Side-chain requirements for a nanobody against a TetR-type protein

A surface that mixes charged and hydrophobic side chains poses a chemical problem: a binder must cover the nonpolar groups without stripping water from charges it cannot pair. The target here, an HTH TetR-type domain-containing protein, presents such a surface, mostly on helices, and the binder is a nanobody. All structures and binding changes described below are a computational model's predictions rather than experimental observations.

Target sequence: MKPSQAQKSEDKRNLILESGFNLVLRKGFVGVGLQEILKNCNVPKGSFYHHFESKEAFGCVLLEHYISDYEQRLEKLWSNDHSAQDKILSYFDAWIYDEQIQCGWAETCLIVKLAAEVSDLSEDMRLIMDTGTKWLVTKIAHLIEQGVQEGSVYIQAQAPDVAQVIYQMWLGAALLSKLQKDKTPLKQAMQATKFMLNRKS

Starting nanobody: QVQLVESGGGLVQAGGSLRLSCAASGSTQNSFFYGWYRQAPGKQRELVATIFKYGGKAYADSVKGRFTISRDNAKNTVYLQMNSLKPEDTAVYYCRHFELDGYPFGLYWGQGTQVTVSS

Co-folded model of the target and the binder:
Amino acid sequence: MKPSQAQKSEDKRNLILESGFNLVLRKGFVGVGLQEILKNCNVPKGSFYHHFESKEAFGCVLLEHYISDYEQRLEKLWSNDHSAQDKILSYFDAWIYDEQIQCGWAETCLIVKLAAEVSDLSEDMRLIMDTGTKWLVTKIAHLIEQGVQEGSVYIQAQAPDVAQVIYQMWLGAALLSKLQKDKTPLKQAMQATKFMLNRKS
Amino acid sequence: QVQLVESGGGLVQAGGSLRLSCAASGSTQNSFFYGWYRQAPGKQRELVATIFKYGGKAYADSVKGRFTISRDNAKNTVYLQMNSLKPEDTAVYYCRHFELDGYPFGLYWGQGTQVTVSS
């Protein structure tokens, strides 16, 4: 089956997005130029503006692709009959290390990399990150609620509040892990997460 | 509150095409993303495709190159164009909408539309 013209255009756009993701993860958003992105994926200079009106528009789509890919990974991770607690812990195990990509999700987190940089530079990019993180906390909160219902999770506070605090702790652990070049903060976050999900009586 | 109505399902022969529609009504101005999910009999619900406000998209590996998600913001409608259909695409297809403002746990689902692909 031959790819259509629309599919060929979408494939080129995805090459640009993948190149940009890798560069942005290393250099931040401001530090990456459009010419560098196109050179890295061997796409002609004029092709960028065929797909994106501006660097900011590119940034918005990049973040949305990141969140969308993230959702696909979560659905695969959680499509099983394991307990809600096991699902929550396996998700944070992936922050530490994921065998399929041979690194941790904390290490490739665009929220940790970009939130402080871009929040004052682009309201649209800020809103995408804010919405994406709230969406993720909502999914964690629903799992916590399922865990309480099924008897695999024990909490002394409301599920949304517990989910928010756990997520904040893991963002902090990811940041400190980058600074220290050490997974110890992530492992400490895991121990705290297990404690927070087992608050009996 | 958002209400979602799926349409466009039906019976089609393998290799054929269908276009699913998901019309959203209610408070949709804070829409973050739409997703198409499917569930075959006896199987878990599977995420098929997502589309975001600024055009970010993703697809399940099983449908890449065959399915295309798009949205029409003026009509508050999301489409799933399904080409080169296979018998394994047979399922009930559900539209899902996520809206952060005012209801972080309010995951909205449609009633579903049946797609049946005969060999």

Residues are numbered sequentially along each chain, without an antibody numbering scheme. Mutations are always in the binder, and each round is compared with the parent sequence, the best design up to that point.

Round 1 tests A58N in CDR2, where the alanine rests against target Ser68 and hydrogen-bonds to it through its backbone. The predicted effect is negative, and the parent sequence is kept. The variant cannot be placed reliably on the target, so its contacts are unknown, but a larger, polar side chain may fit poorly this close to the helix.

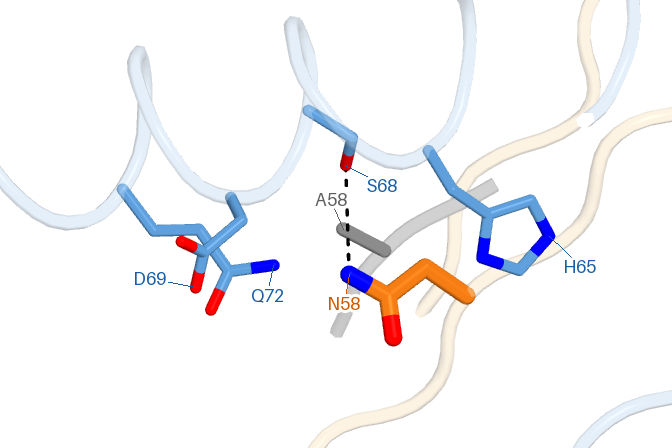
A58N is shown near target His65, Ser68, Asp69 and Gln72, with the old side chain in gray, the new one in orange and target residues in blue. In every panel, a dashed line is a polar contact in that particular model; a bond that most other predictions lack is treated as absent in the text.

Round 2 introduces G56V, also in CDR2, at a glycine whose contact is a backbone hydrogen bond to target Glu64. The predicted effect is strongly positive, and the variant becomes the parent sequence. Valine lies against target Val61, Glu64 and His65, probably covering surface that glycine leaves open. The gain comes despite the loss of hydrogen bonds from binder Thr50 to target Ser68 and from binder Lys57 to target His65, and of the contact between binder Leu47 and target Gln72.

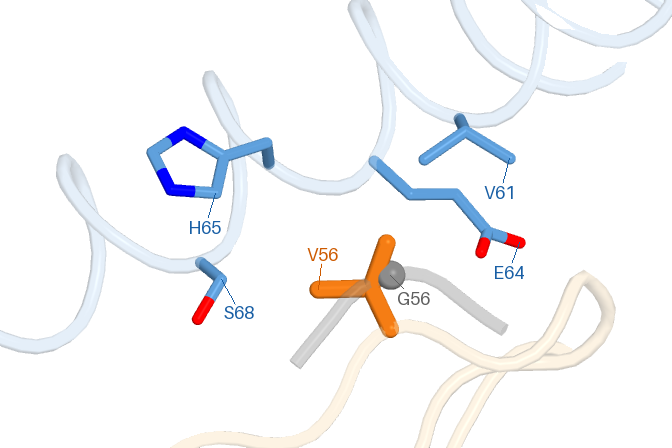
G56V is shown with target Val61, Glu64, His65 and Ser68.

Round 3 moves to CDR3 with F105D, replacing a ring that sits against target Lys134 and Thr138. The predicted effect is neutral, and the parent sequence stays. Aspartate finds no lasting partner on the target, not even the lysine, which suggests that the phenylalanine contacts contribute little at this stage.

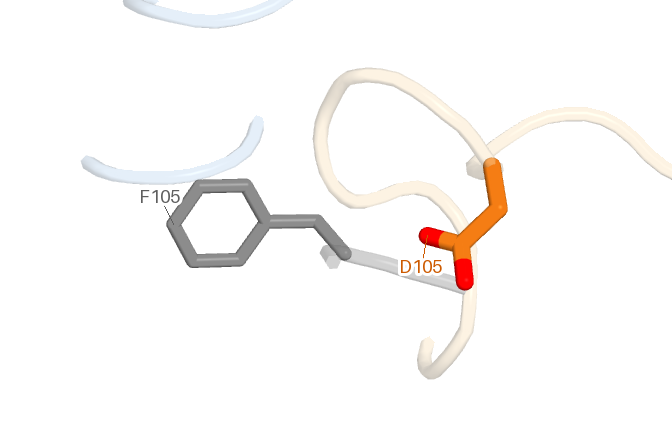
F105D is shown with the old binder laid onto the new pose and no target residue close enough to be drawn.

In round 4 the mutation is Y54N. This CDR2 tyrosine nestles among target Cys60, Glu64, Asp124 and Ile128, and its backbone hydrogen-bonds to Glu64. The predicted effect is strongly negative, and the mutation is dropped. No dependable complex emerges; asparagine is probably too short to span these residues as the tyrosine does.

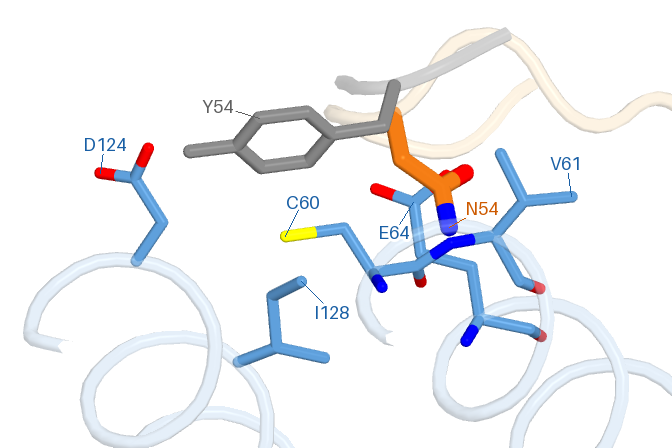
Y54N, laid onto the earlier design's pose, is shown with target Cys60, Val61, Glu64, Asp124 and Ile128.

Round 5 examines Y103G, at a CDR3 residue that only grazes target Pro160 and Asp161. Here the predicted effect is negative, so the tyrosine stays. Glycine makes no persistent contact. So light a touch hardly explains the loss, and the added flexibility of glycine may also unsettle the loop.

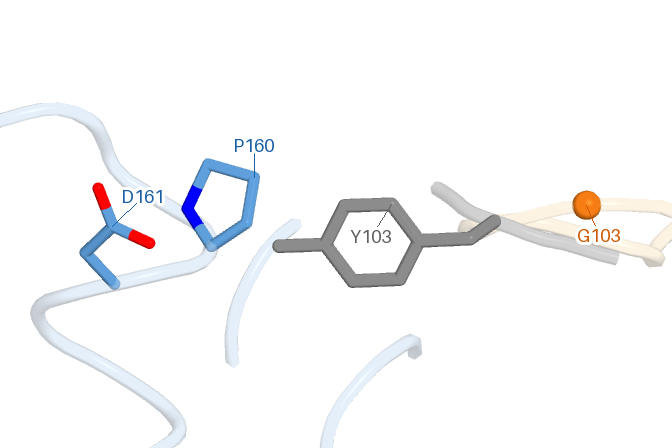
Y103G is shown beside target Pro160 and Asp161.

Round 6 makes F52S in CDR2, where the phenylalanine lies across target Glu64, Ile67 and Ser68. The predicted effect is strongly negative, leaving the parent sequence in place. The variant's position on the target is uncertain, but a small polar side chain would presumably uncover Ile67 and leave a gap in the interface.

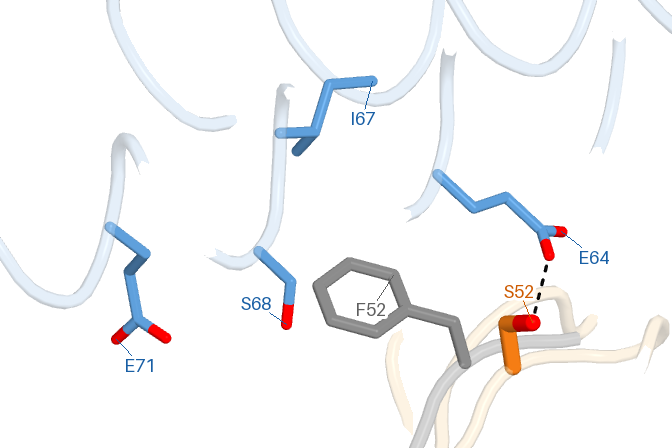
F52S is shown with target Glu64, Ile67, Ser68 and Glu71.

Round 7 combines K53S+F105V. Binder Lys53 in CDR2 makes a backbone hydrogen bond to target Glu64, while binder Phe105 contacts target Lys134 and Thr138. For the pair, the predicted effect is strongly negative, and neither is kept. There is no trustworthy structure to inspect. Removing a positive charge near an acidic surface could be costly, as could valine in CDR3, and the two cannot be separated.

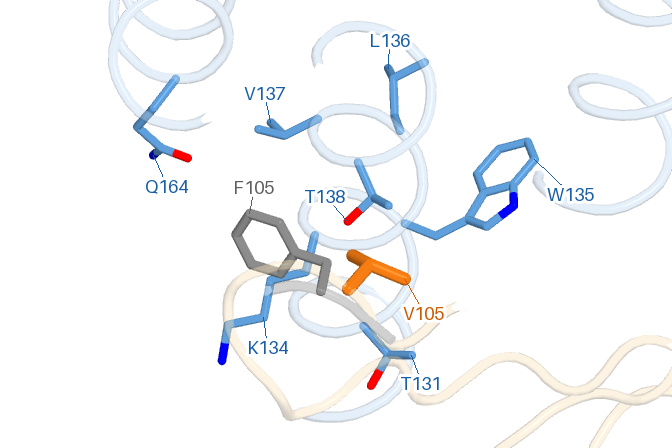
F105V, laid onto the earlier design's pose, is shown with target residues including Thr131, Lys134, Trp135 and Thr138.

Round 8 pairs two CDR2 mutations, G55S+A58P. The glycine backbone hydrogen-bonds to target Glu64, and the alanine now only brushes target Ser68 and Gln72. The predicted effect is strongly negative, and both are discarded. The binding geometry is unresolved. Glycine permits backbone angles that serine disfavors, and proline restricts the chain and lacks an amide hydrogen, so either could distort this segment.

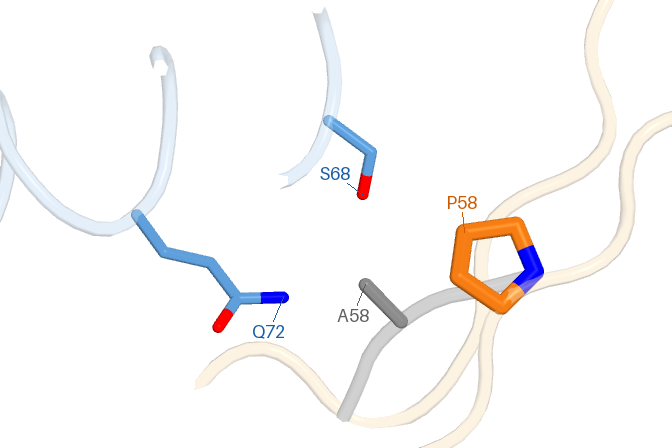
A58P is shown near target Ser68 and Gln72.

Round 9 tests F105Y+G106K in CDR3. The phenylalanine meets target Lys134 and Thr138, whereas the glycine has no regular partner. The predicted effect is strongly positive, and both mutations enter the parent sequence. Binder Tyr105 retains only the Lys134 contact, and Lys106 does not engage the target. The new contacts arise nearby: binder Phe98 reaches target Thr138, binder Pro104 meets target Pro160, and binder Tyr103 hydrogen-bonds to target Asp161. The loop seems to settle into a better arrangement, though neither mutation can be credited alone.

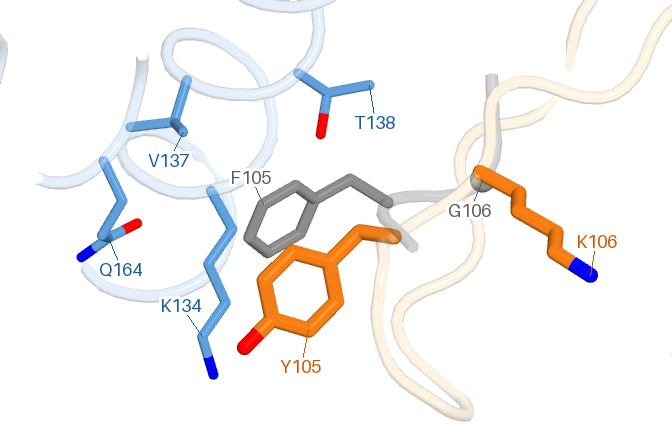
F105Y+G106K is shown with target Lys134, Val137, Thr138 and Gln164.

Round 10 applies Y54F, removing only the hydroxyl from the ring that sits among target Cys60, Glu64, Asp124 and Ile128. The predicted effect is strongly negative, and tyrosine is retained. Phenylalanine keeps the same neighbors and the backbone bond to Glu64, so the contacts do not explain the result. One clue is that binder Tyr54 hydrogen-bonds to target Asp124 in the starting design, although that bond is not evident in the current parent sequence. A ring without a hydroxyl may shield this carboxylate from water while offering it no partner.

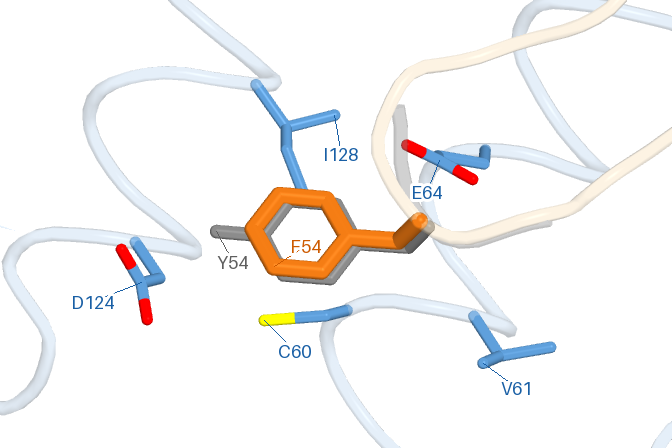
Y54F is shown among target Cys60, Val61, Glu64, Asp124 and Ile128.

Round 11 tests Y54F+F98L. Binder Tyr54 has the contacts just described, and binder Phe98 in CDR3 spans target Thr131, Lys134, Trp135 and Thr138. Again the predicted effect is strongly negative, and the parent sequence stands. Phe54 keeps the tyrosine's contacts, but Leu98 reaches only Trp135, and binder Arg96 comes close to the like charge of target Lys139. These changes look unfavorable, yet Y54F alone produces a large loss, so the cost of leucine is unknown.

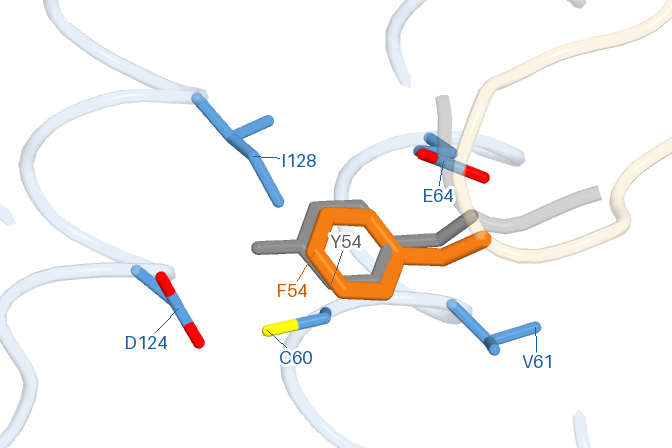
Y54F, from the variant that also carries F98L, is shown with target Cys60, Val61, Glu64, Asp124 and Ile128.

Round 12 tries Y54F+P104S, altering the same tyrosine and the CDR3 proline that rests on target Pro160. The predicted effect is strongly negative, and neither mutation is carried forward. Phe54 again preserves the contacts, while Ser104 loses touch with the target. Hydrogen bonds from binder Tyr103 to target Asp161 and from binder Lys53 to target Glu64 also disappear. Proline may help hold CDR3 in shape, but Y54F again obscures its contribution.

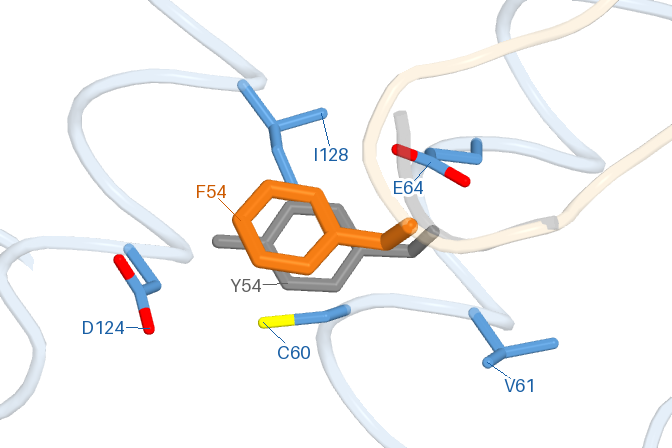
Y54F, from the variant that also carries P104S, is shown with target Cys60, Val61, Glu64, Asp124 and Ile128.

Round 13 makes Y105V, at the tyrosine lying against target Lys134. The predicted effect is strongly negative, so the parent sequence is unchanged. Valine touches target Thr138 instead, and binder Arg96 again approaches target Lys139. Simple loss of a ring is an incomplete explanation, since aspartate is tolerated here in round 3, albeit in an earlier background. Valine, branched close to the backbone, may favor a different loop shape, which would also fit round 7.

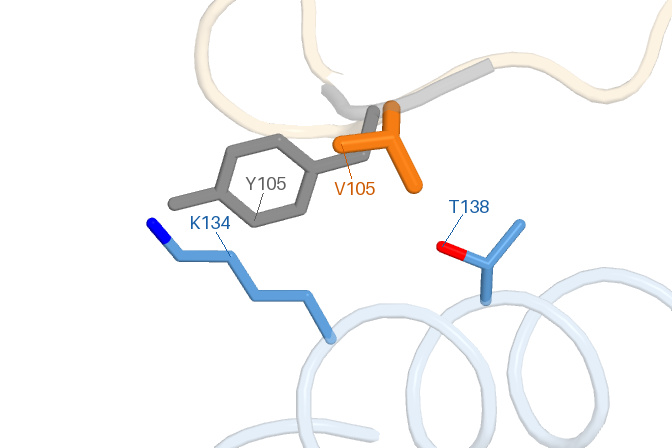
Y105V is shown with target Lys134 and Thr138.

Round 14 brings together N30Y+Y34E+L107I. Binder Asn30 and Tyr34 in CDR1 have no stable contact with the target, and binder Leu107 in CDR3 touches target Thr138. The predicted effect is positive, and all three join the parent sequence. Tyr30 reaches target Leu127, Ile107 contacts target Trp135 as well as Thr138, and Glu34 remains unengaged. Binder Tyr105 also gains a hydrogen bond to target Lys134. Wider hydrophobic coverage is a plausible cause, although the individual shares are unknown.

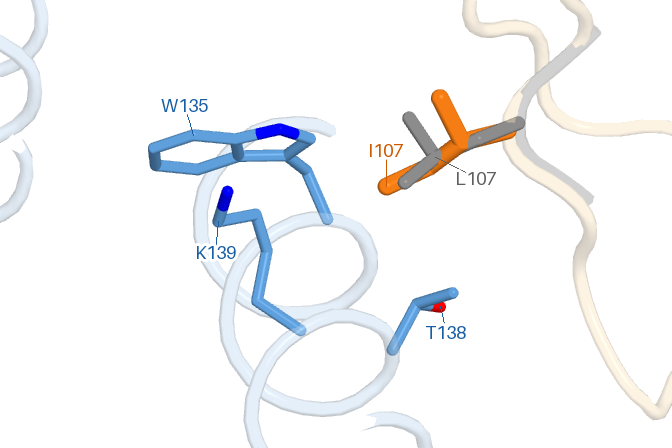
L107I is shown with target Trp135, Thr138 and Lys139.

Round 15 tests T50H+Y54M in CDR2. The threonine hydrogen-bonds to target Glu71, and the tyrosine, in its usual place, now shows the hydrogen bond to target Asp124. The predicted effect is negative, and the parent sequence is retained. His50 contacts and hydrogen-bonds to target Ser68 and Glu71. Met54 touches target Cys60, Val61 and Glu64 and keeps the backbone bond, but loses Asp124 and Ile128. The backbone bond from binder Tyr59 to target Gln72 also goes. Losing the tyrosine is a likely cause, given the earlier rounds, but histidine's own effect is not isolated.

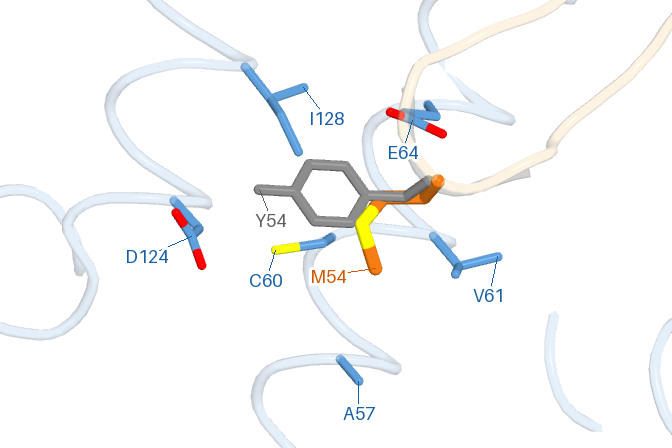
Y54M is shown with target Ala57, Cys60, Val61, Glu64, Asp124 and Ile128.

The best design overall is that of round 14, carrying N30Y+Y34E+G56V+F105Y+G106K+L107I. Its predicted binding is far better than that of the starting nanobody, and its interface is modelled with confidence.

Final sequence: QVQLVESGGGLVQAGGSLRLSCAASGSTQYSFFEGWYRQAPGKQRELVATIFKYGVKAYADSVKGRFTISRDNAKNTVYLQMNSLKPEDTAVYYCRHFELDGYPYKIYWGQGTQVTVSS

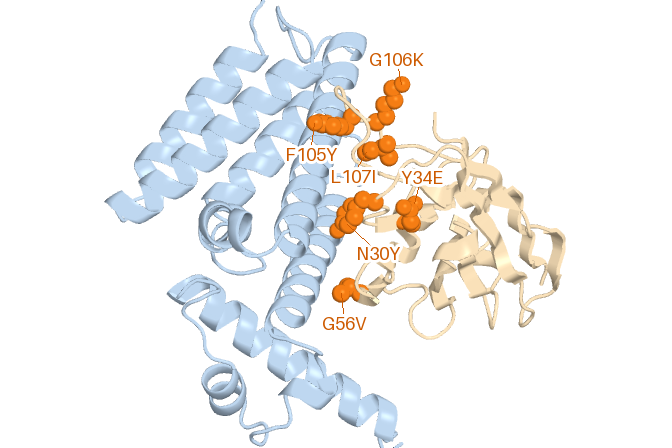
The final complex is shown with the target in pale blue, the binder in pale orange and the side chains that differ from the start as orange spheres.

On this target, the predictions favor a CDR2 that covers the helix around Glu64 with side chains while hydrogen-bonding to that glutamate through its backbone. The clearest preferences are for a large hydrophobic ring at binder position 52 over target Ile67, a compact hydrophobic group such as valine at 56 beside target Val61 and His65, and tyrosine at 54, whose ring meets target Ile128 and whose hydroxyl can reach Asp124.

In CDR3, the favored design has tyrosines at 103 and 105, pairing with target Asp161 and Lys134. Less directly supported are binder Phe98 and Ile107 against target Trp135, binder Pro104 against target Pro160, and binder Tyr30 against target Leu127. The modelled interface also gives target Glu71 polar partners in binder Tyr37, Thr50 and Arg96. The predictions argue against replacing Tyr54, even with phenylalanine, and against serine at 52, asparagine at 58, glycine at 103 and valine at 105. They also suggest caution with changes that constrain the CDR2 backbone or bring binder Arg96 close to target Lys139.